User: The target is a histidine phosphatase family protein from Sphingobacteriia.

Target sequence: MNKIKIGLIVFLAAVALSCRTDAPAITTIYIVRHAEKDVSDPKNQDPELSSEGMERAEALADKLKEIKLDAAFATKYKRTSQTAYYSSKNSNIEIQNYDAHDFSGIAELVKTKHSGHKVLIVGHSNTVLELLEAFGAQRPLSALSDDDYDFFFELRVDPKGKAELKTLHYGKAHHSSIIK

Starting minibinder sequence: QSPFDGLSPSQRKEVIKQEAREMKKAKGGNNYTAEEVIAQLKKLGMKLNSDEEDEARAAVAELKKQ

In silico complex, binder last:
Amino acid sequence: MNKIKIGLIVFLAAVALSCRTDAPAITTIYIVRHAEKDVSDPKNQDPELSSEGMERAEALADKLKEIKLDAAFATKYKRTSQTAYYSSKNSNIEIQNYDAHDFSGIAELVKTKHSGHKVLIVGHSNTVLELLEAFGAQRPLSALSDDDYDFFFELRVDPKGKAELKTLHYGKAHHSSIIK
Amino acid sequence: QSPFDGLSPSQRKEVIKQEAREMKKAKGGNNYTAEEVIAQLKKLGMKLNSDEEDEARAAVAELKKQ
């Protein structure tokens, strides 16, 4: 009687453990350019967001309001961390720095330390498309213009490293480039 | 068509940094500005967007720290 019950309990526990060993989840990476910057002082070498840029940072947090971010990354420029501020606050995470031009470095970091996570990366008009390529996606256009502030790039990377890209917009419309 | 149009963003950043170094050398010190570097790059045929202009400003600021 007791040996049969012990064997059944061990069998059920082994089956339950086997049923809980699902494949690692999809890694989701949200990539945006920094929001609109204050241009009132051309001598300022690291301008903050403008009032419009702060509204865009809030709109980013609204776009992500149903998402619990596991990590957020910004460059050394204040405008990138300010763009991530409300989103990172909503998820109760610290904003981490990365080198804006080390595309393979940030992609490797996310793939190894944030597998199955949801991550926000804020970059620049001349770096965000290179970030998409570093994650294995095909860029949806050849370049961003200076007027392109509202692109929302969603990458989904499976456990095998296959990347799928959605190109969306967020907040108040502010772009000149068109995705075909 | 500019000779810079075929460069990657990282290669363009290196061109910007090199121009800043060359201008510092030509001036013999810190008596130059990021705006002068940007203007010189434009004269050479490089069309910089606002993020690249800020990279030039950062490069000049860094070089002035020695």
């Amino acid at each position: 009687m007791n040996k049969i019950k012990i064997g059944l309990i061990v069998f059920l526990a082994a089956v339950a453990l086997s049923c809980r060993t699902d494949a690692p989840a999809i890694t989701t990476i949200y990539i945006v350019r920094h929001a609109e910057k204050d241009v009132s002082d051309p001598k300022n070498q690291d301008p903050e967001l403008s009032s419009e840029g702060m509204e865009r940072a809030e709109a980013l947090a609204d776009k992500l309001k149903e998402i619990k971010l596991d990590a957020a990354f910004a460059t050394k420029y204040k405008r990138t961390s300010q763009t991530a501020y409300y989103s990172s606050k909503n998820s109760n995470i610290e904003i981490q720095n990365y080198d804006a031009h080390d595309f393979s470095g940030i992609a490797e970091l996310v793939k190894t330390k944030h597998s199955g996570h949801k991550v926000l990366i804020v970059g620049h008009s001349n770096t965000v498309l290179e970030l998409l390529e570093a994650f294995g996606a095909q860029r949806p256009l050849s370049a961003l213009s200076d007027d392109d502030y509202d692109f929302f790039f969603e990458l989904r990377v499976d456990p095998k490293g296959k990347a799928e890209l959605k190109t969306l917009h967020y907040g108040k419309a502010h772009h000149s480039s068109i995705i075909k | 068509q500019s000779p810079f149009d075929g460069l990657s963003p990282s290669q363009r950043k290196e061109v910007i940094k090199q121009e800043a170094r060359e201008m510092k050398k030509a001036k013999g010190g810190n008596n130059y500005t990021a705006e002068e570097v940007i203007a010189q790059l434009k004269k050479l045929g490089m069309k910089l967007n606002s993020d690249e202009e800020d990279e030039a400003r950062a490069a000049v600021a860094e070089l002035k720290k020695q």

Every structure and outcome here is a computed prediction, not a laboratory measurement.

What does the binder substitution A58->S do?

Reply: A58, in the binder's third helix, rests against the target's Y77. With serine there, the prediction is essentially unchanged. S58 keeps that contact and adds a hydrogen bond to the target's K76, which seems to be worth little. The starting design remains the current lead.

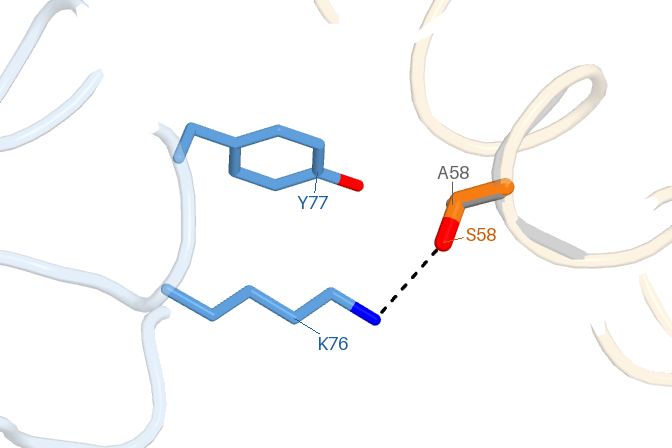
A58->S beside the target's K76 and Y77, with the old side chain gray, the new one orange and target residues blue. The close-ups each come from a single predicted structure, whose polar contacts are dashed; a bond that most other predictions lack is treated as absent in the text.

User: What about A61->N, further along that helix?

Reply: A61 only grazes the target's Q45. This variant also comes out about level and is not kept. N61 sits more fully against Q45, while the binder's S50 loses its hydrogen bond to the target's R33, so the changes may offset each other.

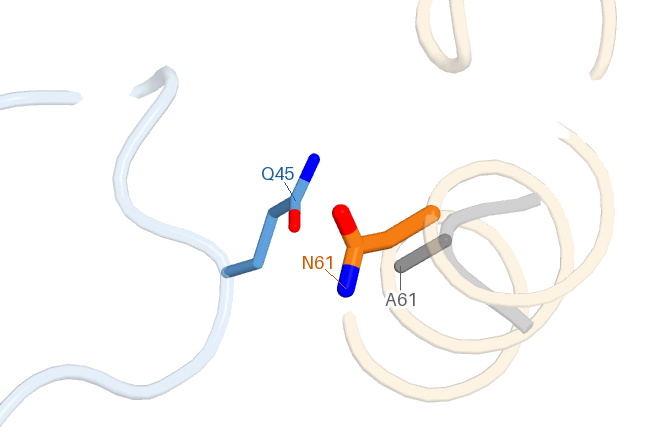
A61->N next to the target's Q45.

User: How does D54->E fare?

Reply: D54, in helix 3, forms salt bridges with the target's K37 and R79 and lies against R79. The result is a predicted loss. The variant cannot be placed reliably on the target, but since glutamate keeps the charge, aspartate's shorter reach probably matters.

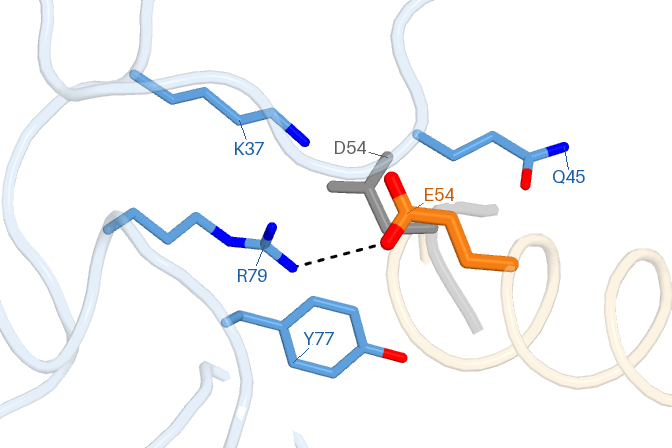
D54->E with the target's K37, Q45, Y77 and R79.

User: And E52->D?

Reply: E52, also in helix 3, leans on the target's N126. Shortening it brings a predicted loss. No dependable binding position emerges, and that modest original contact does not readily explain why.

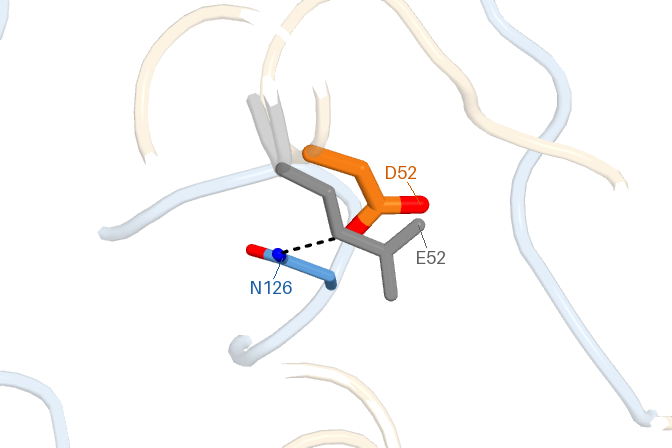
E52->D beside the target's N126.

User: What happens with K13->Y?

Reply: K13, in helix 1, lies against the target's H101. Tyrosine gives a large predicted gain, and this variant becomes the current lead. Y13 touches the same histidine, and its broad aromatic ring plausibly fits there better than a flexible, charged lysine. The gain comes even though the binder's S50 loses its hydrogen bond to the target's R33.

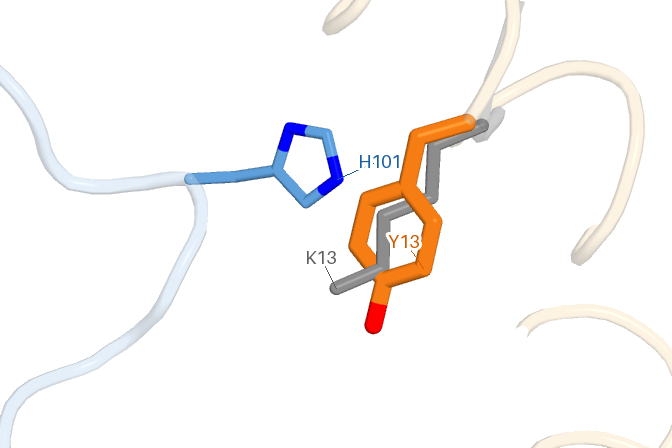
K13->Y beside the target's H101.

User: With Y13 in place, what does A58->K do?

Reply: The alanine contacts the target's Y77, and replacing it with lysine is a predicted loss. K58 forms a salt bridge with the target's D46 and lies along K76 and Y77, while the binder's E62 pairs with K76. These added contacts do not explain the result, though confining a long, charged side chain may cost more than they return.

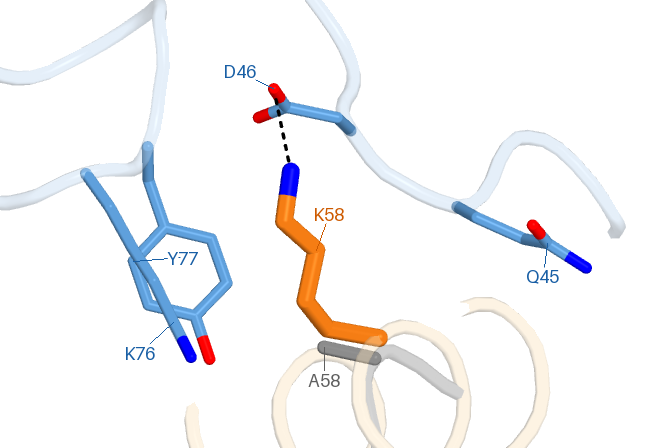
A58->K among the target's Q45, D46, K76 and Y77.

User: What about P9->S, Y13->L and E52->D together?

Reply: P9, in helix 1, sits against the target's N126 and E130, while Y13 meets its H101 and E52 brushes its N126. The combination produces a large predicted loss.

On the target, S9 hydrogen-bonds to H101 and the N126 backbone and touches F103 and E130. L13 still contacts H101, D52 hydrogen-bonds to N126, and the binder's S10 shifts its bond to the H101 backbone. Losing the aromatic ring and repeating the unfavorable E52->D are plausible causes, but this variant cannot separate them.

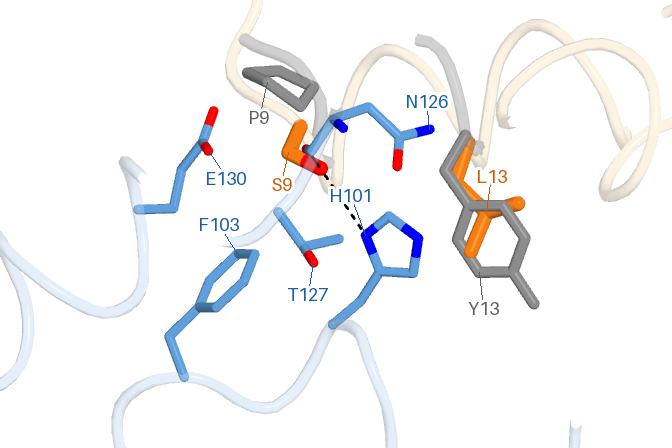
P9->S and Y13->L with the target's H101, F103, N126, T127 and E130.

User: How does N49->S turn out?

Reply: N49, in the loop before helix 3, hydrogen-bonds to the target's S125. A predicted gain follows, so S49 joins the current lead. Serine only skims the target's S125 and D146, but the binder's neighboring S50 trades a side-chain hydrogen bond to D146 for one to the target's K37. A smaller loop residue may let the start of the helix settle more comfortably.

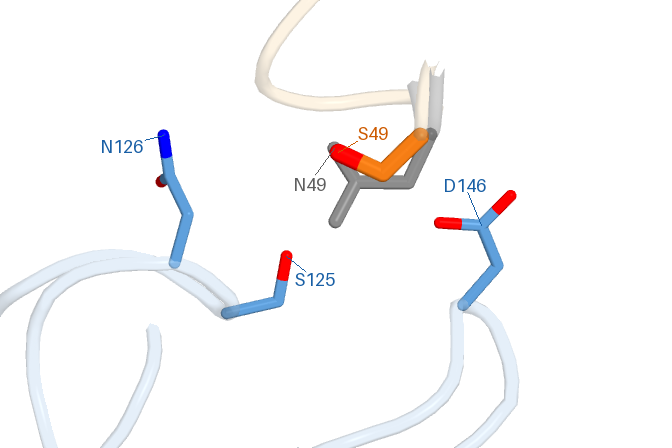
N49->S near the target's S125, N126 and D146.

User: And R57->I?

Reply: R57, in helix 3, hydrogen-bonds to the backbone of the target's P42 and rests on Q45, though it lies near the target's similarly charged K37. Isoleucine registers as a predicted loss. It retains only the Q45 contact, suggesting that the backbone bond is worth more than relief from the repulsion.

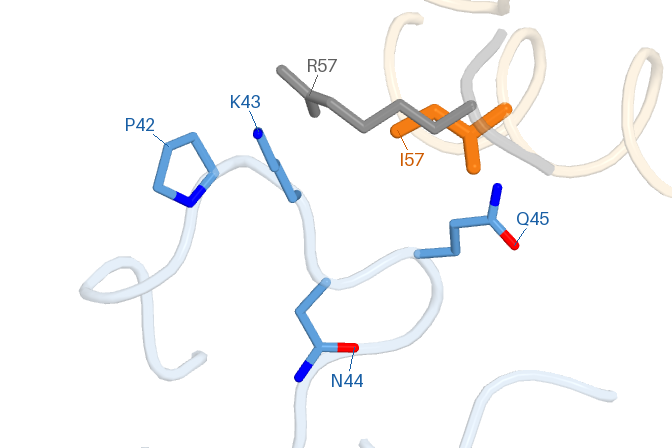
R57->I alongside the target's P42, K43, N44 and Q45.

User: What does P9->S do by itself?

Reply: The proline lies against the target's N126 and E130. Alone, this substitution is a predicted gain and is carried forward. S9 keeps the E130 contact and hydrogen-bonds to the N126 backbone, which proline's side chain cannot do and which probably accounts for the benefit. The earlier combined loss therefore likely arose from the accompanying substitutions.

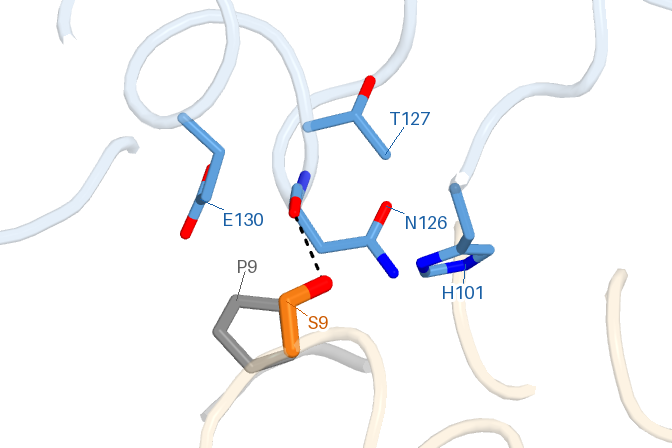
P9->S with the target's H101, N126, T127 and E130.

User: What comes of combining D51->S, E52->T and D54->T?

Reply: D51, in helix 3, nestles against the target's H34 and H124, forming salt bridges with R33 and R79 and hydrogen bonds with both histidines and S125. E52 grazes the target's N126, and D54 pairs with its K37 and R79. The predicted loss is large, and no reliable bound arrangement remains. Removing negative charge from this basic pocket is the likely cause, although no single substitution can be assigned the blame.

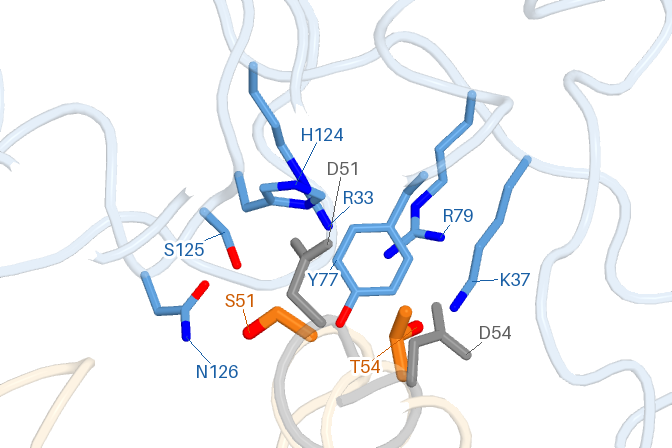
D51->S and D54->T, overlaid on the current lead's pose, with the target's R33, K37, Y77, R79, H124, S125 and N126.

User: And D54->T alone?

Reply: D54 bridges the target's K37 and R79, and changing just this residue is enough for a large predicted loss. The binder's placement is again uncertain. Threonine is neutral and branched near the backbone, so it presumably offers neither the charge nor the shape that suits this site.

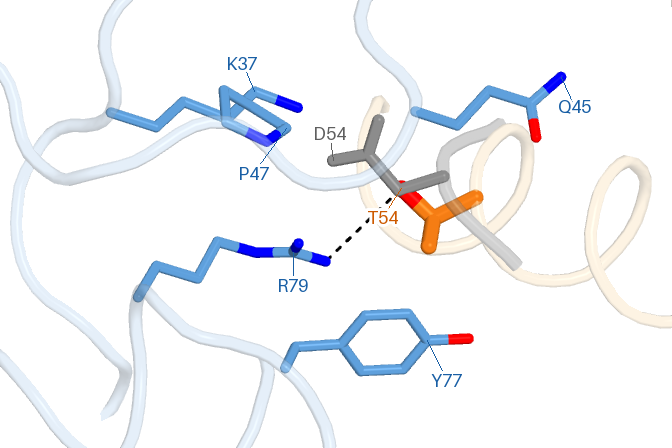
D54->T amid the target's K37, Q45, P47, Y77 and R79.

User: How does A58->S behave in the current lead?

Reply: A58 still rests on the target's Y77. As before, there is no clear predicted gain or loss, and alanine stays. Serine again keeps Y77 and bonds to the target's K76, perhaps merely replacing bonds that both would make with water.

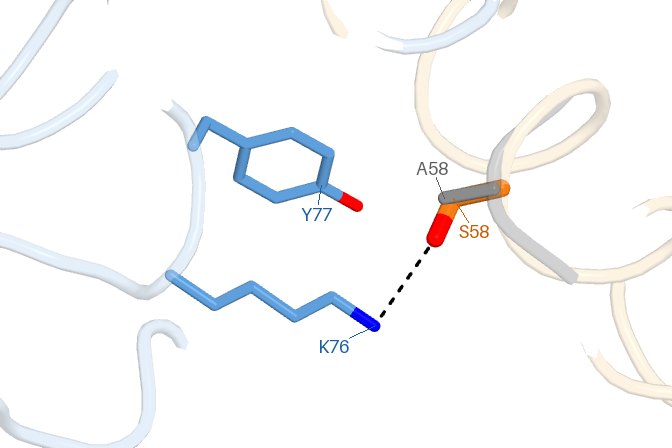
A58->S next to the target's K76 and Y77.

User: What about S10->N, E19->M and E35->A together?

Reply: In helix 1, S10 hydrogen-bonds to the target's H101, and E19 has no lasting contact with the target. E35, in helix 2, just brushes the target's P42. Together the substitutions yield a predicted gain, and all three enter the current lead.

N10 bonds to both the side chain and backbone of H101 and fits against it and the target's F103, while M19 and A35 make no persistent contact. That makes N10 the likeliest contributor, but it is not isolated, and removing two negative charges could also matter.

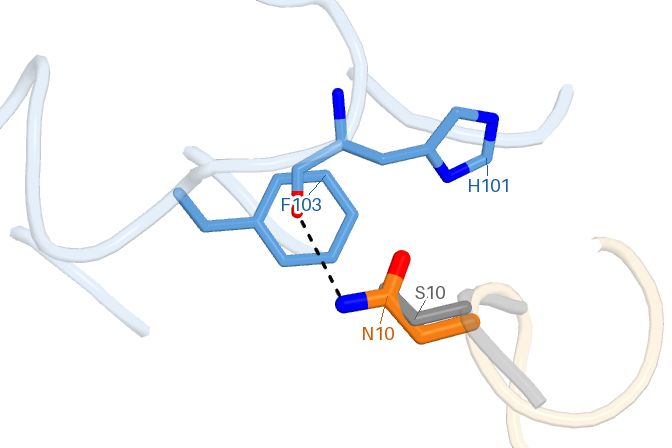
S10->N beside the target's H101 and F103.

User: What happens with E55->R?

Reply: E55, in helix 3, hydrogen-bonds to the target's H101 and N126 and presses against the histidine. Reversing its charge causes a large predicted loss. There is no trustworthy pose to inspect, but arginine is longer and donates hydrogen bonds where glutamate accepts them, so it probably cannot serve the same partners.

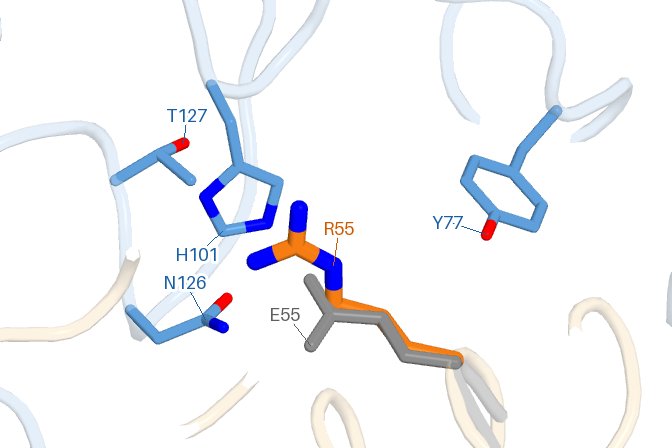
E55->R, overlaid on the current lead's pose, with the target's Y77, H101, N126 and T127.

User: And D54->P?

Reply: D54 holds its salt bridges to the target's K37 and R79 and lies against P47 and R79. Here the variant shows a large predicted loss. P54 touches only the target's Y77. The binder's S50 switches from the target's K37 to R33 and D146, R57 loses its bond to the target's P42, and A58 leaves Y77. Besides removing the charge, proline probably distorts helix 3.

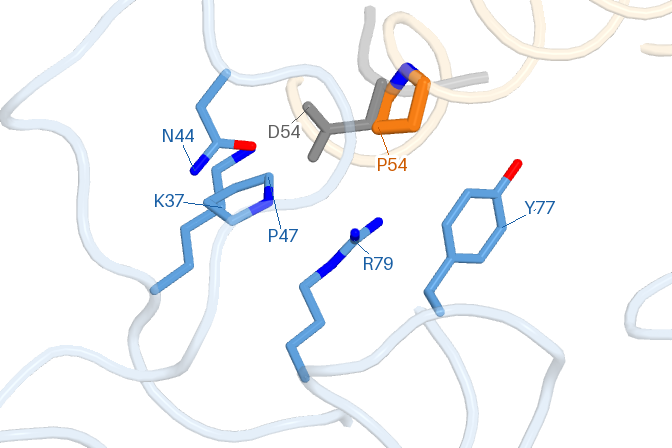
D54->P with the target's K37, N44, P47, Y77 and R79.

User: Which design is best overall, and what does this target want from a binder?

Reply: The best carries P9->S, S10->N, K13->Y, E19->M, E35->A and N49->S. It is a large predicted gain over the start, with a confidently modelled interface.

Its sequence: QSPFDGLSSNQRYEVIKQMAREMKKAKGGNNYTAAEVIAQLKKLGMKLSSDEEDEARAAVAELKKQ

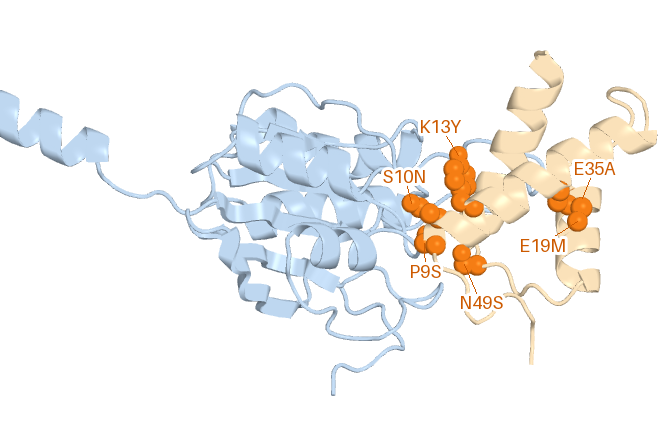
The whole final complex, with the target pale blue, the binder pale orange and side chains that differ from the start as orange spheres.

The predictions favor an acidic face on binder helix 3. D51 occupies the target's pocket of R33, H34, R79, H124 and S125, D54 pairs with its K37 and R79, and E55 bonds to its H101 and N126. On the same helix, glutamate is preferred to aspartate at 52, arginine at 57 reaches the target's P42 backbone, and a small residue at 58 suits its Y77.

On helix 1, they favor tyrosine at 13 against the target's H101, serine at 9 for its N126 backbone and, less certainly, asparagine at 10. Serine is also preferred at loop position 49.

They disfavor stripping the acidic face, placing glutamate, threonine or proline at 54, and putting long, positive side chains at 55 or 58, even where new contacts appear.